# Tuning an antibody against a Spirosomataceae ACT domain-containing protein

The target is an ACT domain-containing protein from Spirosomataceae: MYEQPQPDLPTLPSWQTVFQITGFDRLNFVGDVTNAIPQDEHCRILNLSFEADGVRAFGHLTVQTNDQQHFLLITRRLQSVKGLVSITQIN

The starting antibody Fv, numbered sequentially along each chain: VH: QVQLQQSGPELVRPGVSVKISCKGSGYDFNKALIHWVKQSHAKSLEWIGVFNVKNGVTNYNQKFKGRATMTVDKSSSTAYMELARLTSEDSAIYYCARDPVEKSPGEDTFYWGQGTSVTVSS VL: DIVLTQSPASLAVSLGQRATISCRASESLSGKSLNFVNWFQQKPGQPPKLLISAASNLASGVPARFIGSGSGTDFSLNIHPVEEDDTAMYFCQQDAGLLLTFGGGTKLEIK

Predicted complex (target, then binder):
Amino acid sequence: MYEQPQPDLPTLPSWQTVFQITGFDRLNFVGDVTNAIPQDEHCRILNLSFEADGVRAFGHLTVQTNDQQHFLLITRRLQSVKGLVSITQIN
Amino acid sequence: QVQLQQSGPELVRPGVSVKISCKGSGYDFNKALIHWVKQSHAKSLEWIGVFNVKNGVTNYNQKFKGRATMTVDKSSSTAYMELARLTSEDSAIYYCARDPVEKSPGEDTFYWGQGTSVTVSS
Amino acid sequence: DIVLTQSPASLAVSLGQRATISCRASESLSGKSLNFVNWFQQKPGQPPKLLISAASNLASGVPARFIGSGSGTDFSLNIHPVEEDDTAMYFCQQDAGLLLTFGGGTKLEIK
Repeated sequence: MYEQPQPDLPTLPSWQTVFQITGFDRLNFVGDVTNAIPQDEHCRILNLSFEADGVRAFGHLTVQTNDQQHFLLITRRLQSVKGLVSITQIN
Repeated sequence: QVQLQQSGPELVRPGVSVKISCKGSGYDFNKALIHWVKQSHAKSLEWIGVFNVKNGVTNYNQKFKGRATMTVDKSSSTAYMELARLTSEDSAIYYCARDPVEKSPGEDTFYWGQGTSVTVSS
Repeated sequence: DIVLTQSPASLAVSLGQRATISCRASESLSGKSLNFVNWFQQKPGQPPKLLISAASNLASGVPARFIGSGSGTDFSLNIHPVEEDDTAMYFCQQDAGLLLTFGGGTKLEIK
């Protein structure tokens, strides 16, 4: 039985970042992009949308993290994907 | 072209602080990650931390947390690292390095400054 | 902390021959298809310069005679043929974890 109101707890910081990504159209390029994102309680892929035209792959990746250190890790890892041409943070 | 120009050599006494500057040009400073790295006289490299200029987020090596403070001045495109309570073990060359949040086609993204020598003498 | 152990600590190689530098990690630096290892060159009196990212991706402007390879805990940098301008310290560095760490360095001299 609650006898008194529960205090409001601070919400953990949550960062949502949208990356526009261009790379060479190669086997596993999109897979390698997703593999740069840790799959754990700190990081979540919210949206992934990529197209390819036989030369280039283009798309958007939206990532949510619950701490900024994982955001920094993701940015370093994404830059290491083979065949990457450009990354732009839209937001 | 990307350039990182660091402040000049420092000769200081134990127990004081030093603040090293790192002025960037040739890239969008607001989209940079600025790393700080210590190189001791034994040539070993230690990462001090990283500052995300766009959103102000930092990550420090625990060894330096509480003594190292990273800041930026966006208007002058300059990053700073202040190291407090210096001892002789802090005598080293300190580098800043730029690592972009974004990448442009054909651009090499990881550049180091020339280094700042800090000598702590009694 | 992820410890990177480089070997040898120094080597001398004849002009035109092969230099091989090893980097061994205390835990895996691989995530499925990615390897989170970088190689840096530091010539005397200069700051470090990126040579190789993601274990095998050649940085812009770096000659193709620099070849990075490996996976898991074992990585290497091969230089073939070595040239006089290759006299430098070489460092591996990992960005698999939140704390970035470097190998202890390898000094390369050309005989």

All structures and binding effects here are computed estimates, untested by experiment.

## 1. Heavy-chain P100G

Problem: Heavy-chain P100, in CDR-H3, hydrogen-bonds through its backbone to target Q79. Does P100G make the antibody a weaker binder?

Solution: No, predicted binding is about the same. Glycine keeps the hydrogen bond, which apparently does not need proline's rigid ring. The starting design stays.

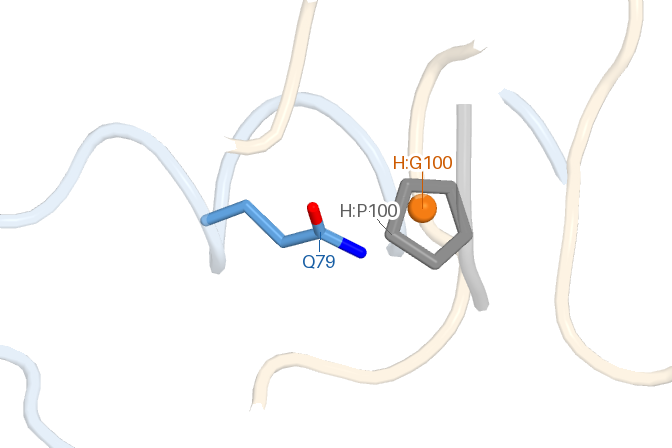
Heavy-chain P100G beside target Q79, with the old side chain gray, the new one orange and target residues blue. Only one of the repeated predictions is pictured each time, with dashes for its possible hydrogen bonds; the text goes by what most predictions agree on, which may be fewer bonds.

## 2. Light-chain S33R

Problem: Light-chain S33, in CDR-L1, hydrogen-bonds to target D32. Does S33R hurt binding?

Solution: No, it is predicted to help. Arginine forms a salt bridge with target D32 and rests against N28. Pairing opposite charges probably outweighs the cost of approaching the target's positive R26. This mutant becomes the best design so far.

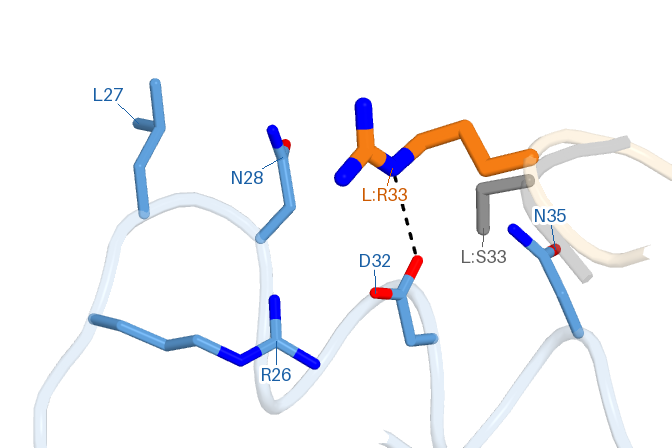
Light-chain S33R with target R26, N28 and D32.

## 3. Light-chain K32L, R33W and F36I

Problem: In CDR-L1, the K32 backbone hydrogen-bonds to target N35, R33 pairs with target D32, and F36 lies against target R77. What consequence do K32L, R33W and F36I together have for binding?

Solution: Predicted binding becomes far weaker, and the antibody cannot be placed reliably. Losing the salt bridge and the aromatic ring beside target R77 could both matter, though no substitution can be singled out. All three are dropped.

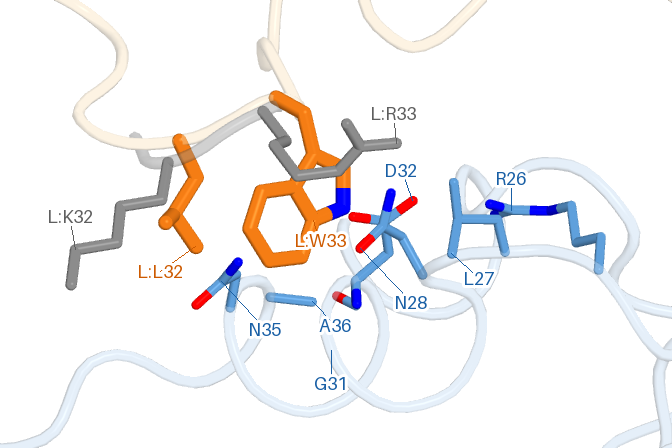
Light-chain R33W and K32L, laid onto the earlier design's pose, near target N28, D32 and N35.

## 4. Heavy-chain E102L, S104T and G106E

Problem: In CDR-H3, E102 touches target T88 and Q89 and hydrogen-bonds to the Q89 backbone. S104 grazes target V85, and G106 has no lasting contact. Consider E102L, S104T and G106E together. Do they raise, lower or preserve binding?

Solution: They lower predicted binding sharply, leaving no trustworthy pose. Leucine's side chain cannot hydrogen-bond, and replacing glycine may restrict the loop's shape, but these possibilities are not separated. The mutant is discarded.

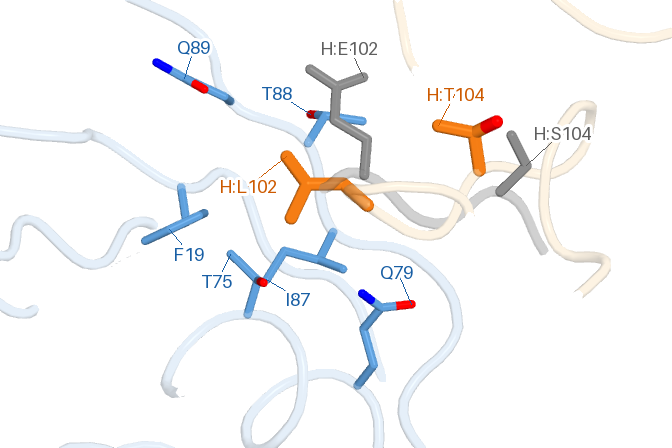
Heavy-chain E102L and S104T with target I87, T88 and Q89.

## 5. Light-chain L34V

Problem: Light-chain L34, in CDR-L1, nestles against D32, N35 and A36 on a target helix. Would L34V strengthen the antibody's grip?

Solution: No, the modeled grip weakens. Valine reaches only target D32, so in this setting the shorter side chain probably covers too little of the helix. The best design so far keeps leucine.

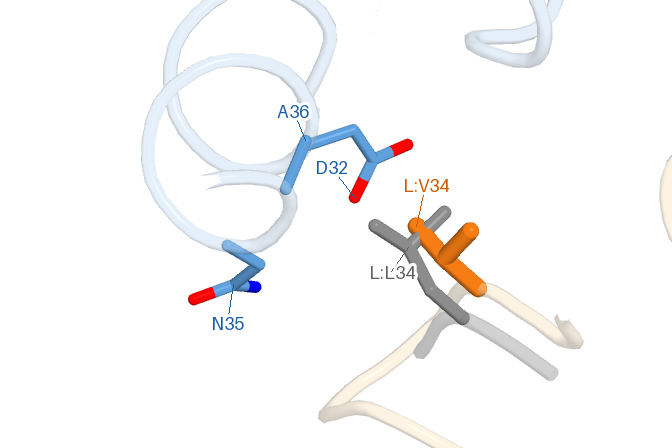
Light-chain L34V with target D32, N35 and A36.

## 6. Heavy-chain L33F and V101L, light-chain L34V

Problem: Heavy-chain L33, in CDR-H1, touches target L72, and heavy-chain V101, in CDR-H3, touches target F71. Light-chain L34 covers target D32, N35 and A36. What happens to binding with heavy-chain L33F and V101L plus light-chain L34V?

Solution: It is predicted to go up. Phenylalanine spans target L72 and T75, the new leucine meets target Q89, and valine just brushes target S80. Nearby, heavy-chain K54 gains a hydrogen bond to target Q89.

Since L34V alone was unfavorable, the larger hydrophobic heavy-chain residues plausibly supply the gain, though their shares are unknown. All three substitutions carry forward.

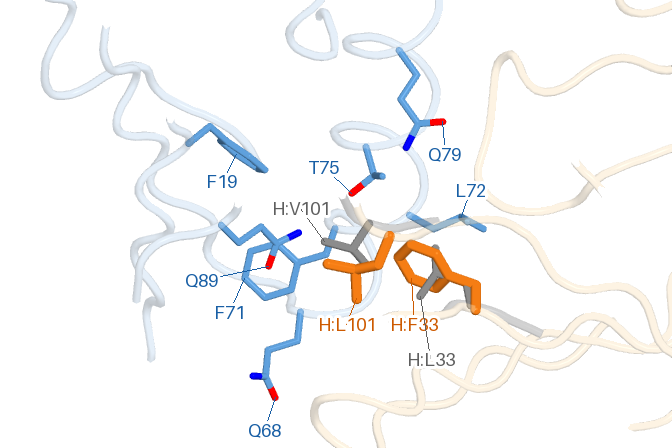
Heavy-chain V101L and L33F with target F71, L72, T75 and Q89.

## 7. Light-chain N57R

Problem: Light-chain N57, in CDR-L2, hydrogen-bonds to the backbone of target S80. Does N57R make the antibody a weaker binder?

Solution: Yes, far weaker in the prediction. Arginine only skims target Q79 and V81. Some contacts appear elsewhere, but heavy-chain V57 and T58 lose hold of target Q69. The long, charged side chain may fit poorly at this helix end and shift the antibody. Asparagine stays.

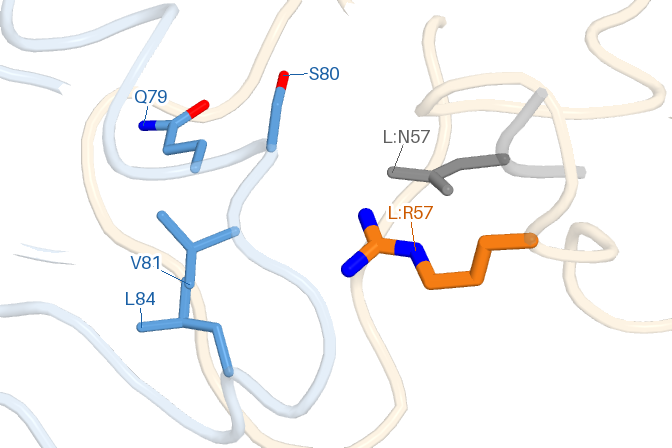
Light-chain N57R with target Q79, S80 and V81.

## 8. Heavy-chain L101Q, light-chain R33Q and F36Y

Problem: Heavy-chain L101 touches target Q89, light-chain R33 pairs with target D32, and light-chain F36 rests on target R77. Do heavy-chain L101Q and light-chain R33Q and F36Y together hurt binding?

Solution: Yes, predicted binding suffers badly. Heavy-chain Q101 hydrogen-bonds to target Q89 and the tyrosine still meets target R77, but neutral light-chain Q33 merely touches target D32. The lost salt bridge is a reasonable suspect given mutant 2, though it is not isolated here. None of these is kept.

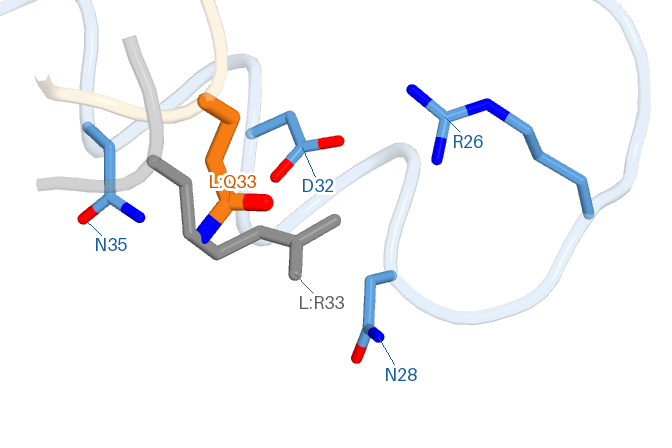
Light-chain R33Q with target R26, N28 and D32.

## 9. Heavy-chain N52I

Problem: Heavy-chain N52, in CDR-H2, makes only glancing contact with target F71. What consequence does N52I have for binding?

Solution: Computed binding becomes much weaker, with no dependable pose. So faint a contact does not explain the drop. Perhaps the small, polar asparagine supports the loop's shape in a way branched isoleucine cannot. N52 remains.

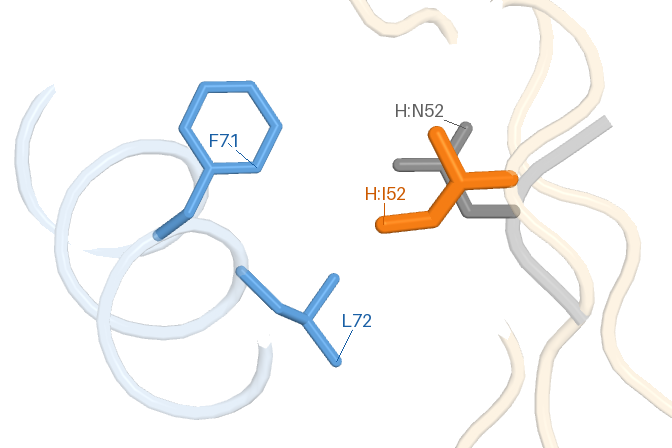
Heavy-chain N52I with target F71 and L72.

## 10. Light-chain A54P

Problem: Light-chain A54, in CDR-L2, sits against target S80. Consider A54P. Does it raise, lower or preserve binding?

Solution: It lowers predicted binding. Proline still touches target S80, but heavy-chain contacts rearrange, with some gained at target Q68 and some lost at Q69. Proline's constrained backbone may distort the loop and alter how the antibody sits. Alanine is retained.

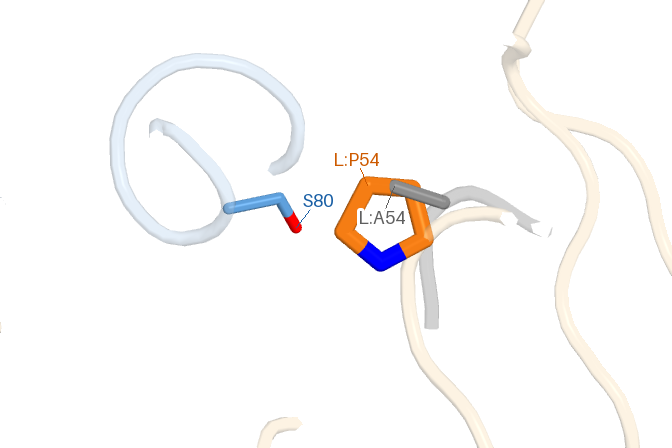
Light-chain A54P beside target S80.

## 11. Light-chain G31S

Problem: Light-chain G31, in CDR-L1, has no persistent contact with the target. Would G31S strengthen the grip?

Solution: Yes, the model favors it. Serine settles against target N35 and hydrogen-bonds to its backbone, so a small polar side chain seems to use a previously idle position. Elsewhere, light-chain R33 no longer sits close to target R26, and light-chain N57 loses its hydrogen bond to target S80. This is now the best design so far.

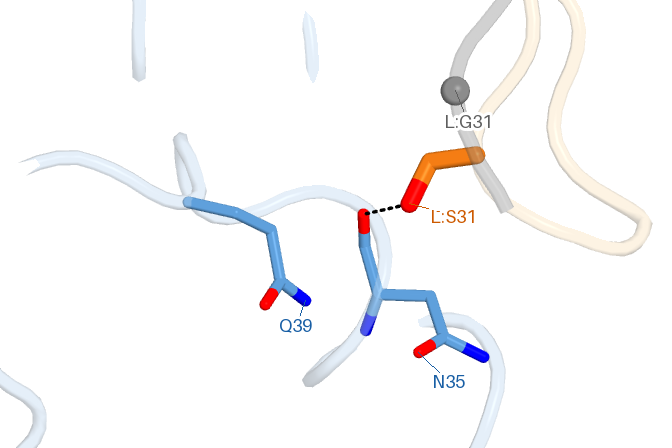
Light-chain G31S with target N35 and Q39.

## 12. Heavy-chain S104T

Problem: Heavy-chain S104, in CDR-H3, lightly brushes target V85. What happens to binding in the S104T mutant?

Solution: It likely stays put, according to the prediction. Threonine's contact is just as faint, so its extra methyl group seems to add little. This hints that E102L or G106E was behind the loss in mutant 4, although the background differs. Serine stays.

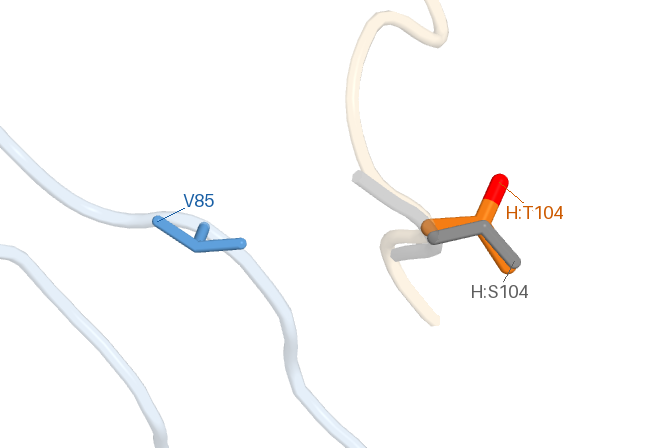
Heavy-chain S104T beside target V85.

## 13. Heavy-chain H35W

Problem: Heavy-chain H35, in CDR-H1, leans on target L72. Does H35W make the antibody a weaker binder?

Solution: Yes, it is predicted to be weaker. Tryptophan finds no stable target contact, and heavy-chain V50 also loses target L72, although heavy-chain N52 picks it up. The double ring may be too bulky for the base of this loop. Histidine is kept.

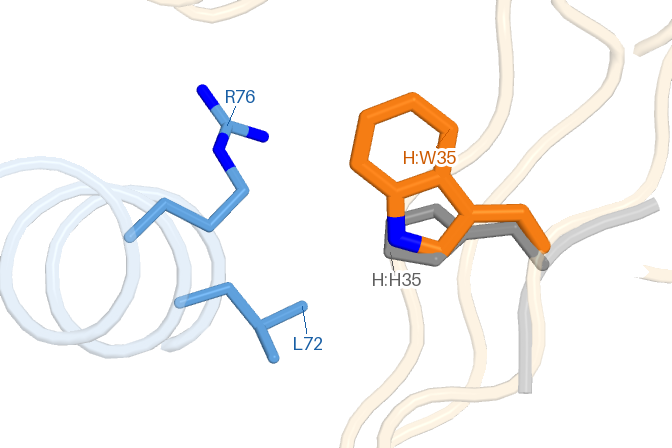
Heavy-chain H35W with target L72 and R76.

## 14. Heavy-chain K54S and L101K, light-chain V34W

Problem: Heavy-chain K54, in CDR-H2, hydrogen-bonds to target Q89, and heavy-chain L101 now touches target F71. Light-chain V34 contacts target D32 and S80. Do heavy-chain K54S and L101K plus light-chain V34W hurt binding?

Solution: Yes, predicted binding falls steeply, and the pose becomes uncertain. Serine may be too short to reach target Q89, lysine puts charge where a hydrophobic contact was, and tryptophan may crowd the target's helices. Any of these could contribute, and the mutant is set aside.

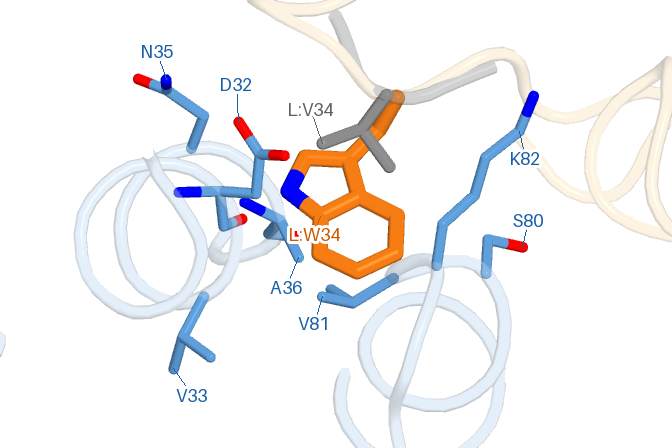
Light-chain V34W, laid onto the earlier design's pose, among target D32, N35, A36, S80 and V81.

## 15. Light-chain N35H

Problem: Light-chain N35, in CDR-L1, is only marginally in touch with target S80. What consequence does N35H have for binding?

Solution: Predicted binding becomes stronger. Histidine is equally peripheral, and the small shifts elsewhere, mostly around target L72, do not explain the gain. An indirect effect on loop shape is possible. The mutant becomes the best design so far.

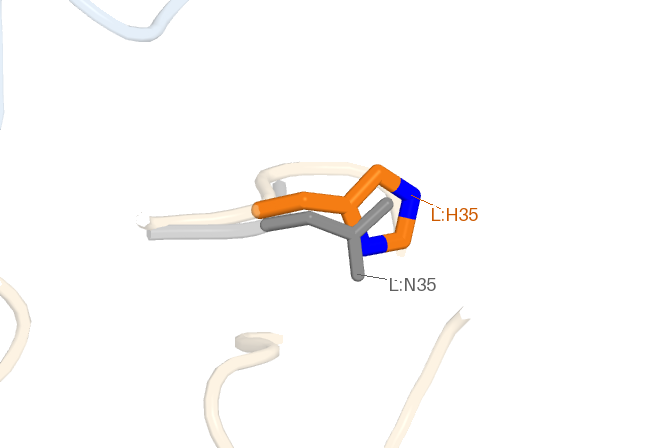
Light-chain N35H, with no target residue close enough to be drawn.

## 16. Light-chain N57R

Problem: In the best design so far, light-chain N57 no longer holds a steady target contact. Consider N57R in this setting. Does it raise, lower or preserve binding?

Solution: It lowers modeled binding, even though arginine hydrogen-bonds to the backbones of target Q79 and V81. The contacts do not account for this, and the hydrogen bond lost in mutant 7 cannot explain both results. Arginine's size or charge may be costly near target K82. Asparagine stays.

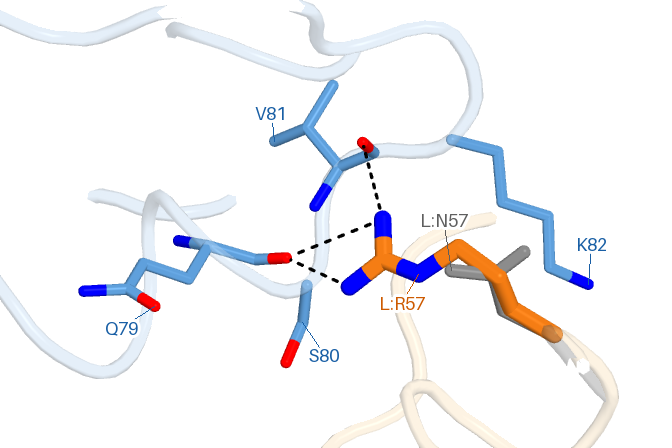
Light-chain N57R with target Q79, S80, V81 and K82.

## 17. Light-chain V34L, G97H and L98F

Problem: Light-chain V34 touches target D32 and S80. In CDR-L3, the G97 backbone hydrogen-bonds to target R76, and L98 lies across target Q69, H70 and L73. Would V34L, G97H and L98F together strengthen the grip?

Solution: No, the predicted grip weakens. Leucine at 34 reaches target D32, N35, A36 and V81, but histidine loses the R76 bond and only grazes target L73, while phenylalanine shifts to target Q69 and L72. Because leucine outperformed valine in mutant 5, the CDR-L3 changes are the likelier cause. None is carried forward.

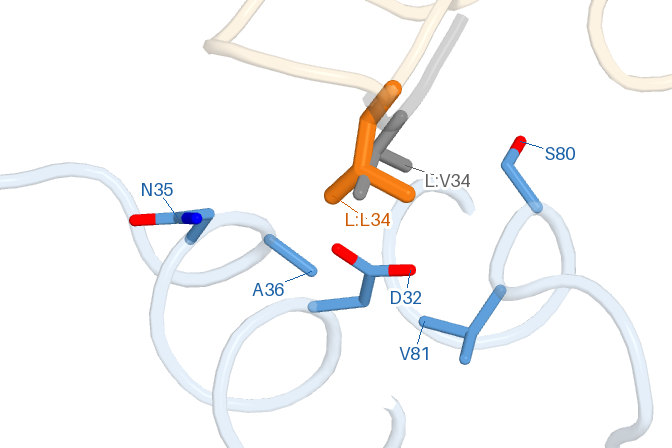
Light-chain V34L with target D32, N35, A36, S80 and V81.

## The final design

Mutant 15 is the best overall, with a confidently modeled interface and far better predicted binding than the start. It carries heavy-chain L33F and V101L and light-chain G31S, S33R, L34V and N35H.

Its sequence: VH: QVQLQQSGPELVRPGVSVKISCKGSGYDFNKAFIHWVKQSHAKSLEWIGVFNVKNGVTNYNQKFKGRATMTVDKSSSTAYMELARLTSEDSAIYYCARDPLEKSPGEDTFYWGQGTSVTVSS VL: DIVLTQSPASLAVSLGQRATISCRASESLSSKRVHFVNWFQQKPGQPPKLLISAASNLASGVPARFIGSGSGTDFSLNIHPVEEDDTAMYFCQQDAGLLLTFGGGTKLEIK

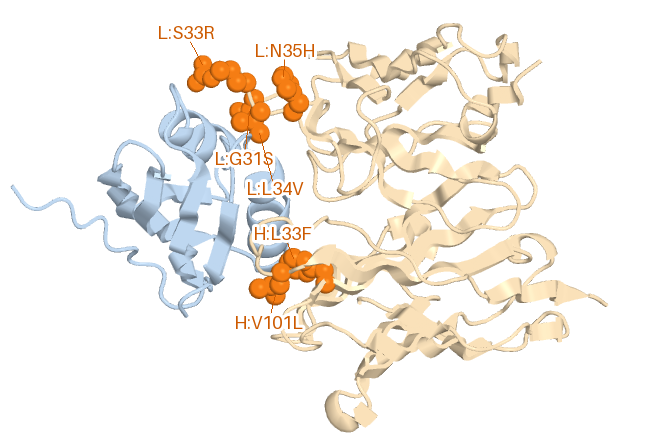
The final complex, with the target pale blue, the antibody pale orange and side chains that differ from the start as orange spheres.

## What this target wants from a binder

At the target helix bearing D32 and N35, the predictions favor arginine at light-chain 33 for a salt bridge and serine at 31 for a hydrogen bond. They suit an aliphatic residue at light-chain 34, where valine has no demonstrated advantage over leucine, and prefer histidine at 35 for unclear reasons.

Along the target helix from Q68 to S80, the favored design uses hydrophobic side chains: heavy-chain F33 on L72 and T75, light-chain L98 on Q69, H70 and L73, and light-chain F36 on R77 and S80. Heavy-chain L101 was favored too, though only within a combination. Backbone hydrogen bonds from light-chain D95, A96 and G97 hold target R76 and R77, while heavy-chain E102 and K103 bond to the backbone of the target strand at Q89 and I87.

The predictions argue against isoleucine at heavy-chain 52, tryptophan at heavy-chain 35, proline at light-chain 54 and arginine at light-chain 57. Combinations that removed light-chain R33, heavy-chain E102 or heavy-chain L101 also fared poorly, so the models favor preserving those residues and judging any new contact by what it displaces.